Side-chain replacements in a nanobody against an AraC family regulator

The starting design was a nanobody modelled against an AraC family transcriptional regulator from Actinomycetes, possibly a single domain of that protein.

Target sequence: MDFDLSPPIGVGPLRIGMTRQSANAALDSFRDLSAVSESDRPGQRIFRPSGLMISIHCMRDMLEAIELGRPSAQTDRVIFRGLDVFAIPARELVQRMGEYTSIEADPDDPASLVVSDLLLSFWRPFTADDEPEEEQGYYFSSVLLARPGYYDTPAQAAERLQQSS

Starting nanobody: QVQLQESGGGLVQPGGSLRLSCAASGFTLSEAYNYWVRQAPEKGLEWVSTIYAGDGKTYYKDSVKGRFTVSRDNAKNTLYLQMNSLKPEDAAQYYCATYILGLPFKTYRGQGTQVTVSS

All structures and binding outcomes here were predicted computationally, not measured. Numbering runs sequentially along each chain, without an antibody scheme.

The nanobody sat across the target's strands and adjoining loops. Its Y33 and Y35 in CDR1 and Y99 in CDR3 gathered around target W123, while its framework W47 and CDR2 residues Y52 and Y59 lay against target Q136. CDR3 also hydrogen-bonded to target E67, D109 and Y150. Each round began from the baseline, meaning the best design so far.

Round 1. The replacement L101N put an amide in place of a CDR3 leucine that rested on target M53 and E67. The predicted effect was negative. N101 hydrogen-bonded to target H57 and E67 and reached L144, but left M53, and binder Y99 lost its hydrogen bond to target E67. The new polar contacts apparently did not repay those losses.

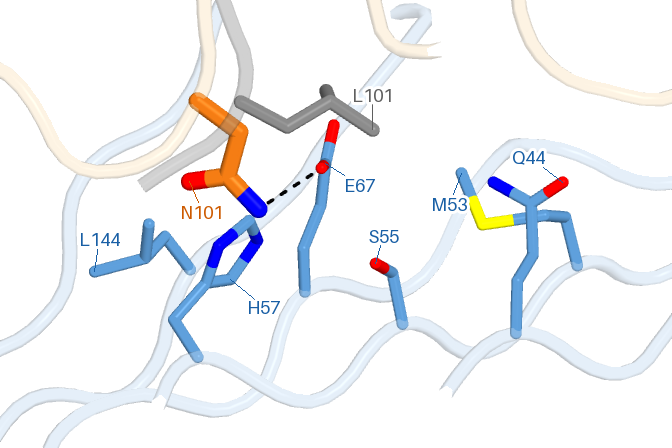
L101N near target M53, H57, E67 and L144, with the old side chain gray, the new one orange and target residues blue. Here and below, any dashes link polar atoms that lie close in one sampled model; the text counts only contacts that most of the models share.

Round 2. A53L enlarged a CDR2 alanine that touched target M53. This had a negative predicted effect. Leucine met the same methionine and found no other partner, so its bulk may have been hard to accommodate.

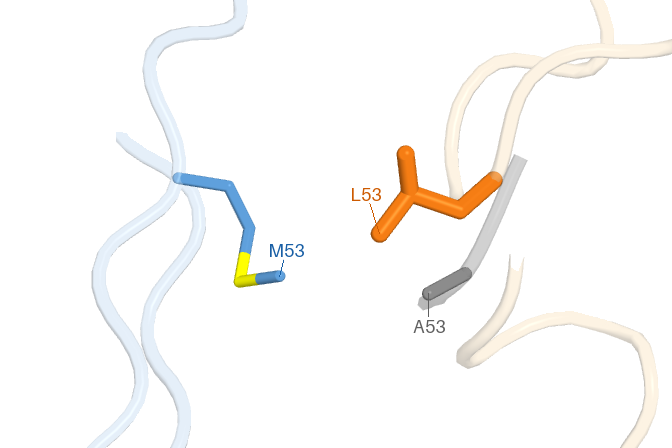
A53L beside target M53.

Round 3. Y59N and L101I were made together, where the tyrosine had contacted target Q136 and the leucine target M53 and E67. The predicted effect was strongly negative. The nanobody shifted, with N59 hydrogen-bonding to the backbone of target E133. I101 lay along target M53, I54, S55, E67 and G69, its backbone bonded to Q44. Losing the ring or branching the side chain nearer the backbone could each have disturbed the fit.

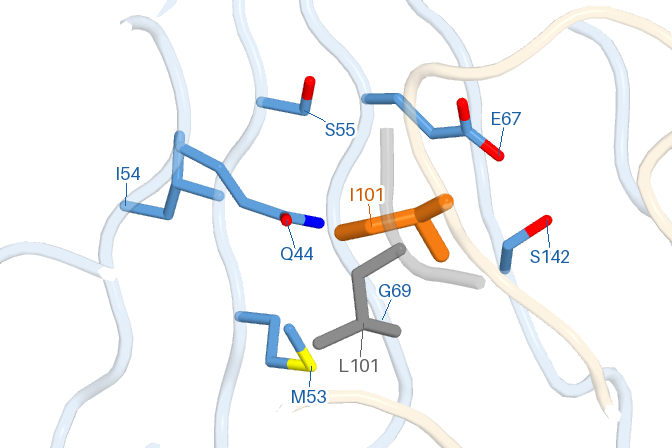
L101I near target Q44, M53 and E67, with the old binder laid onto the new pose.

Round 4. In CDR1, T28N changed a residue with no steady target contact, and E31D shortened one that formed a salt bridge with target R41. The pair had a positive predicted effect and entered the baseline. N28 still had no steady partner, D31 kept the bridge, and binder K61 gained a salt bridge to target E134. The local contacts did not explain the gain, and neither replacement could be credited alone.

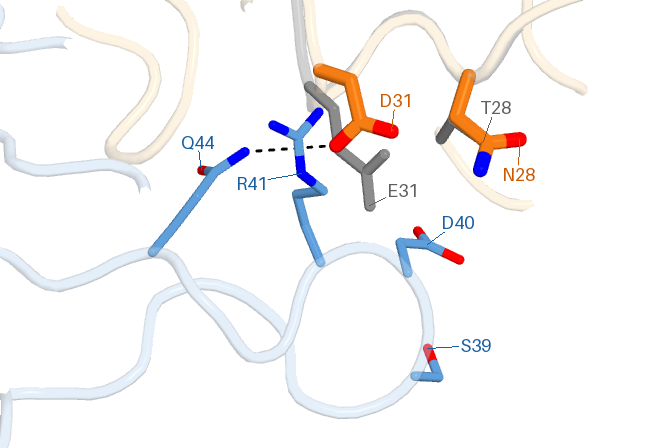
E31D and T28N with target S39, D40, R41 and Q44.

Round 5. Y99R replaced a CDR3 tyrosine that, in this baseline, hydrogen-bonded to target E67 and lay against W123 and S142. The predicted effect was positive, and R99 was carried forward. Arginine formed a salt bridge with target E67 and stayed against W123, although binder Y33 lost contact with target M53. A long cationic side chain probably suited a site with a carboxylate beside an aromatic ring.

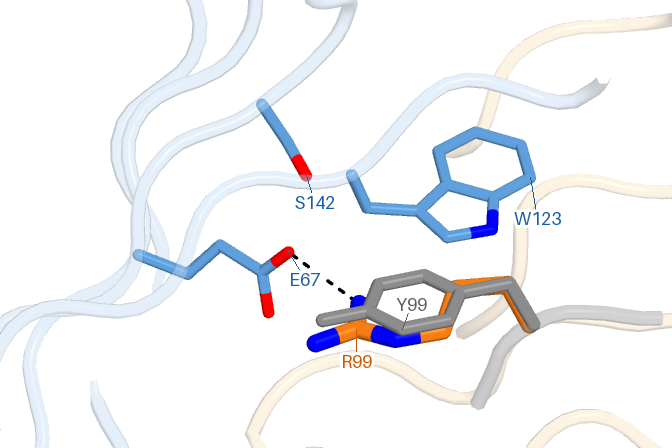
Y99R among target E67, W123 and S142.

Round 6. G102A added a methyl group to a CDR3 glycine whose backbone hydrogen-bonded to target E67 and Y150. The predicted effect was neutral, so glycine stayed. Alanine preserved those bonds and touched target H57, while binder Y52 and R99 gained hydrogen bonds to target S141 and S142, respectively. There seemed to be room for a methyl, but no reward for it.

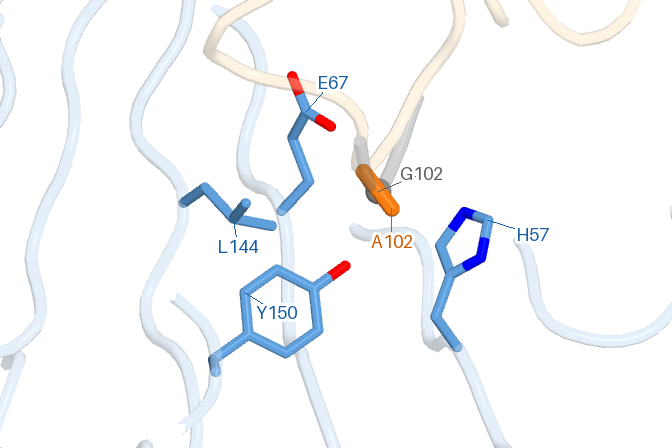
G102A with target H57, E67, L144 and Y150.

Round 7. R99K exchanged the arginine that paired with target E67 and leaned on W123 for lysine. The prediction was essentially unchanged, and the baseline kept arginine. Lysine reproduced both interactions, suggesting that a positive charge on a long chain mattered more than the particular charged group.

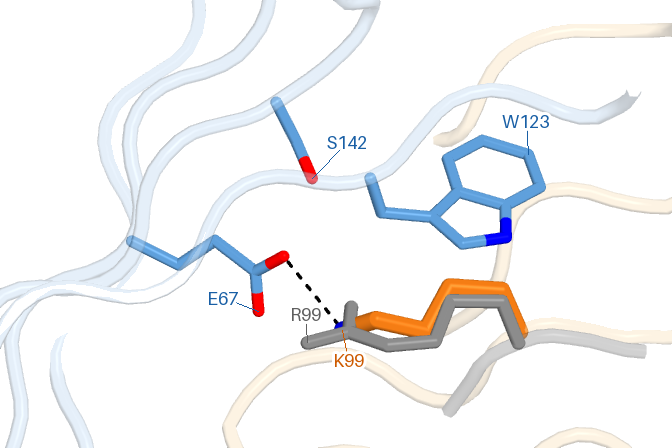
R99K with target E67, W123 and S142.

Round 8. Y35I removed a CDR1 ring lying on target W123 and P125, and R99G removed the side chain that met target E67 and W123. Together they had a strongly negative predicted effect. The nanobody could no longer be placed reliably. Stripping contacts from around target W123 was a plausible cause, though each replacement's share was unknown.

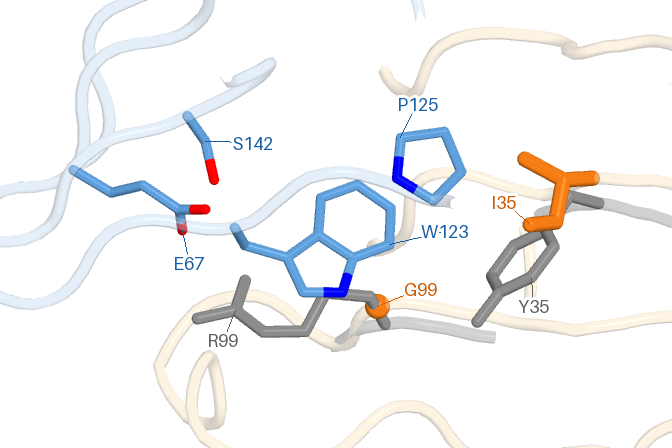
Y35I and R99G with target E67, W123 and P125.

Round 9. Y33D replaced a CDR1 tyrosine resting on target W123 and S142, while A53N changed a CDR2 alanine that by now had no steady contact. The predicted effect was large and negative. No dependable binding arrangement emerged, so there were no new contacts to interpret, and this round alone could not separate the replacements.

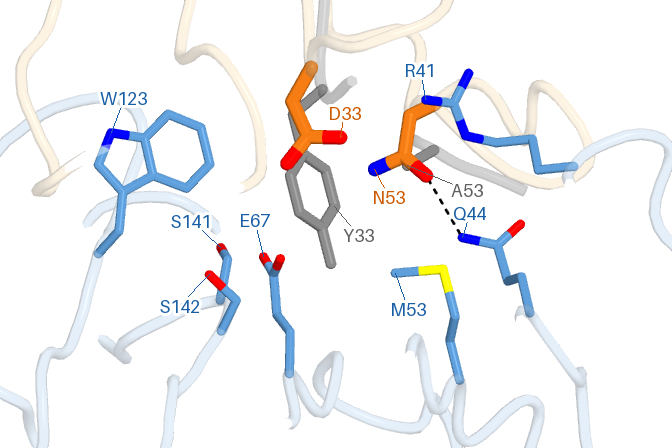
Y33D and A53N with target M53, E67, W123 and S142.

Round 10. Y33D was made alone, taking the same ring away from target W123 and S142. Its predicted effect was strongly negative, again leaving the nanobody's position uncertain. The aspartate was therefore enough to do such damage without A53N. It probably sacrificed aromatic packing while bringing a negative charge near target E67.

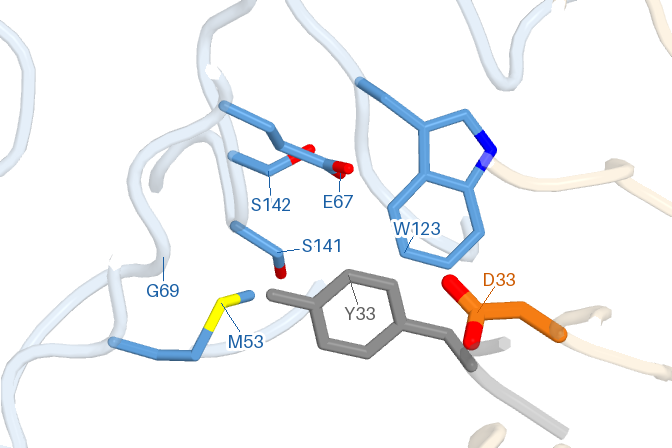
Y33D with target E67, W123, S141 and S142.

Round 11. Y33M and L101V altered the tyrosine on target W123 and S142 and the leucine on target M53 and E67. A strongly negative effect was predicted, with no trustworthy placement of the nanobody. Hydrophobic character alone seemed insufficient at one or both positions, perhaps because methionine lacks a flat ring and valine lacks leucine's reach.

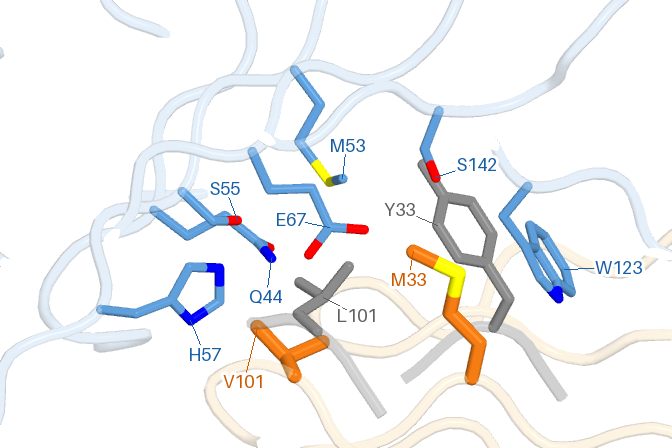
Y33M and L101V with target M53, E67, W123 and S142.

Round 12. D55V put a hydrophobic side chain in place of the CDR2 aspartate lying against target I46. The predicted effect was strongly negative. Valine still touched that isoleucine, so the contacts offered no explanation. Aspartate often supports tight turns that valine fits poorly, which may have mattered in this loop.

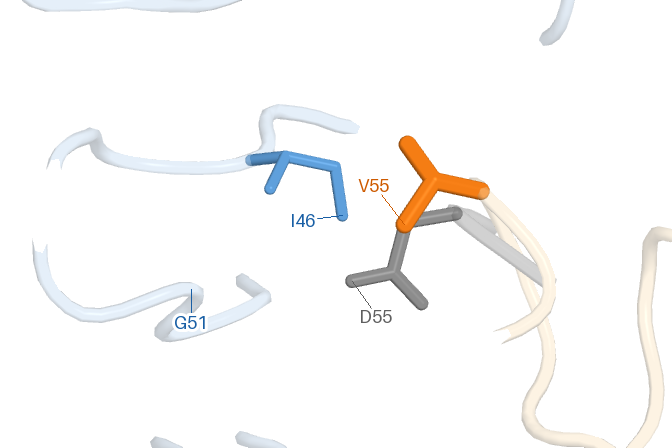
D55V beside target I46 and G51.

Round 13. D31E lengthened the acid paired with target R41, and Y52W enlarged a CDR2 ring that touched and hydrogen-bonded to target Q136. The combination's predicted effect was negative. E31 kept the salt bridge, and W52 kept the hydrogen bond but rested on target R70, while binder K57 lost its packing against target S72. The larger ring may have displaced its neighbour, though undoing part of round 4 could also have contributed.

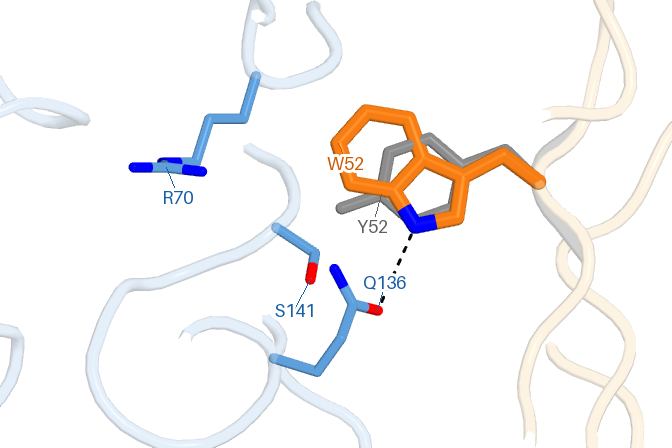
Y52W with target R70, Q136 and S141.

Round 14. G54S gave a side chain to a CDR2 glycine that only grazed target S39 and Q44. This produced a strongly negative predicted effect. Serine hydrogen-bonded to target Q44 and touched I46, and binder R99 gained a hydrogen bond to target S142. However, binder D31 and K57 lost their packing against target R41 and S72, respectively. Glycine's small size or backbone freedom may have helped seat the loop.

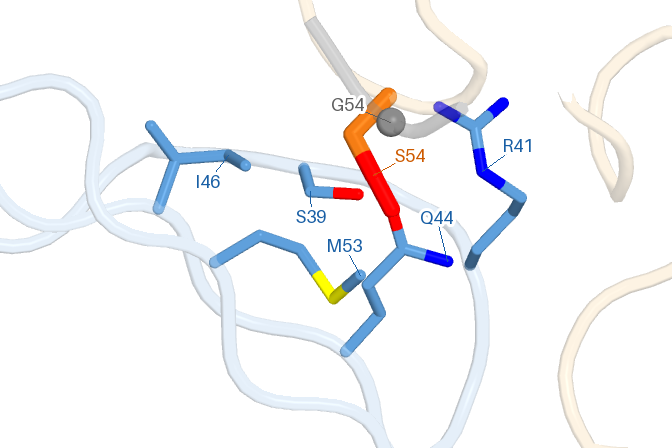
G54S with target S39, R41, Q44 and I46.

Round 15. Y59F removed the hydroxyl from the ring on target Q136, and L101P replaced the leucine on target M53 and E67. The effect was predicted to be strongly negative. F59 held its contact, but P101 retained only target E67, and binder D31 no longer lay against target R41. Proline's constrained backbone and lost methionine contact seemed the likelier cause, although neither replacement was tested alone.

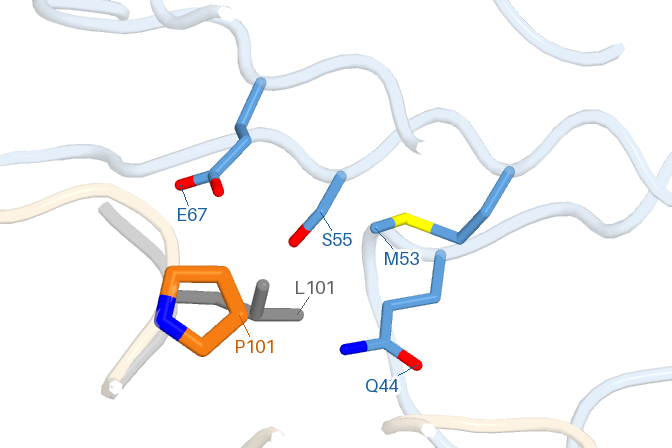
L101P with target Q44, M53, S55 and E67.

Round 16. K57R changed a CDR2 lysine that touched and hydrogen-bonded to target S72. The predicted effect was positive, making this the new baseline. Arginine hydrogen-bonded to the backbone of target G51 and R70 and lay along P71 and S72. Binder Y33 and Y52 also gained hydrogen bonds to target S141, the former to its backbone. The broad guanidinium group probably bridged backbone carbonyls that lysine's amine could not span.

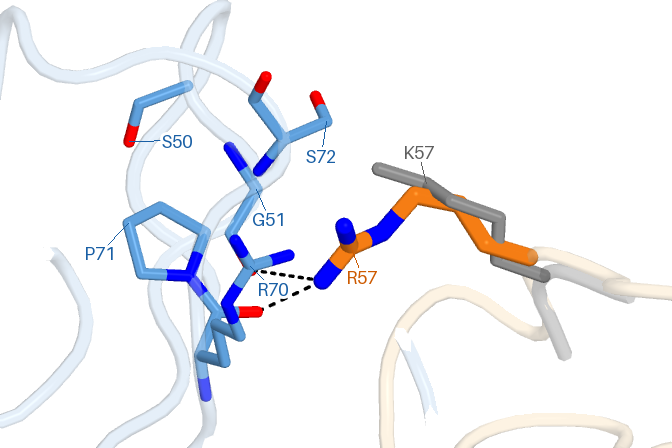
K57R with target G51, R70, P71 and S72.

Round 17. D31A removed the CDR1 carboxylate that formed a salt bridge with target R41. The predicted effect was neutral, and the baseline retained aspartate. Alanine simply rested against the arginine, suggesting that this bridge contributed little, perhaps because water competed for both charges.

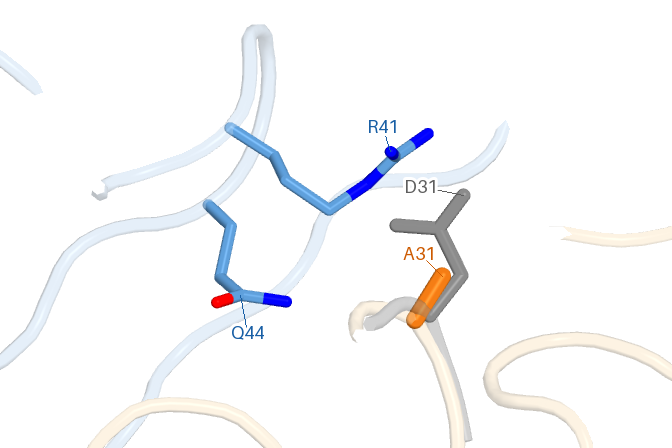
D31A beside target R41 and Q44.

The best design came from round 16 and carried T28N, E31D, K57R and Y99R. Relative to the start, their combined predicted effect was strongly positive, and the interface was modelled with confidence.

Final nanobody: QVQLQESGGGLVQPGGSLRLSCAASGFNLSDAYNYWVRQAPEKGLEWVSTIYAGDGRTYYKDSVKGRFTVSRDNAKNTLYLQMNSLKPEDAAQYYCATRILGLPFKTYRGQGTQVTVSS

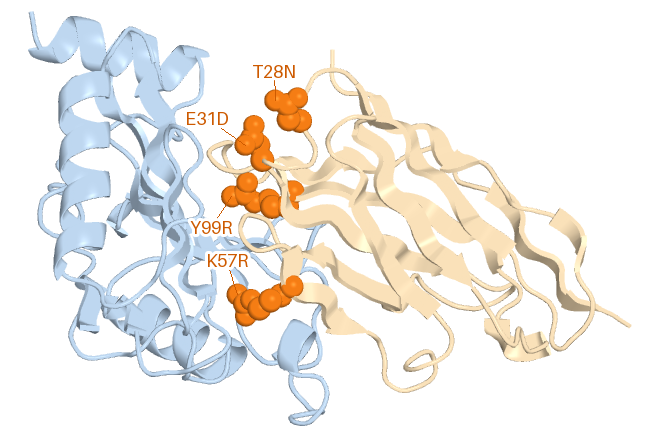
The whole final complex, with the target pale blue, the binder pale orange and side chains that differ from the start as orange spheres.

For this target, the predictions favoured an aromatic core, with binder Y33 and Y35 around target W123 and binder W47, Y52 and Y59 around target Q136. Of these, only Y33 was tested alone. Beside that core they favoured a long cation, arginine or lysine, at binder position 99 to meet target E67, arginine at 57 to reach the backbone of target G51 and R70, and leucine at 101 against target M53. Binder positions 31 and 102 tolerated alanine. The predictions disfavoured an acid at binder position 33, asparagine at 101, and leucine, serine or valine at 53, 54 and 55, respectively, where the original alanine, glycine and aspartate fared better even when a replacement kept or added local contacts.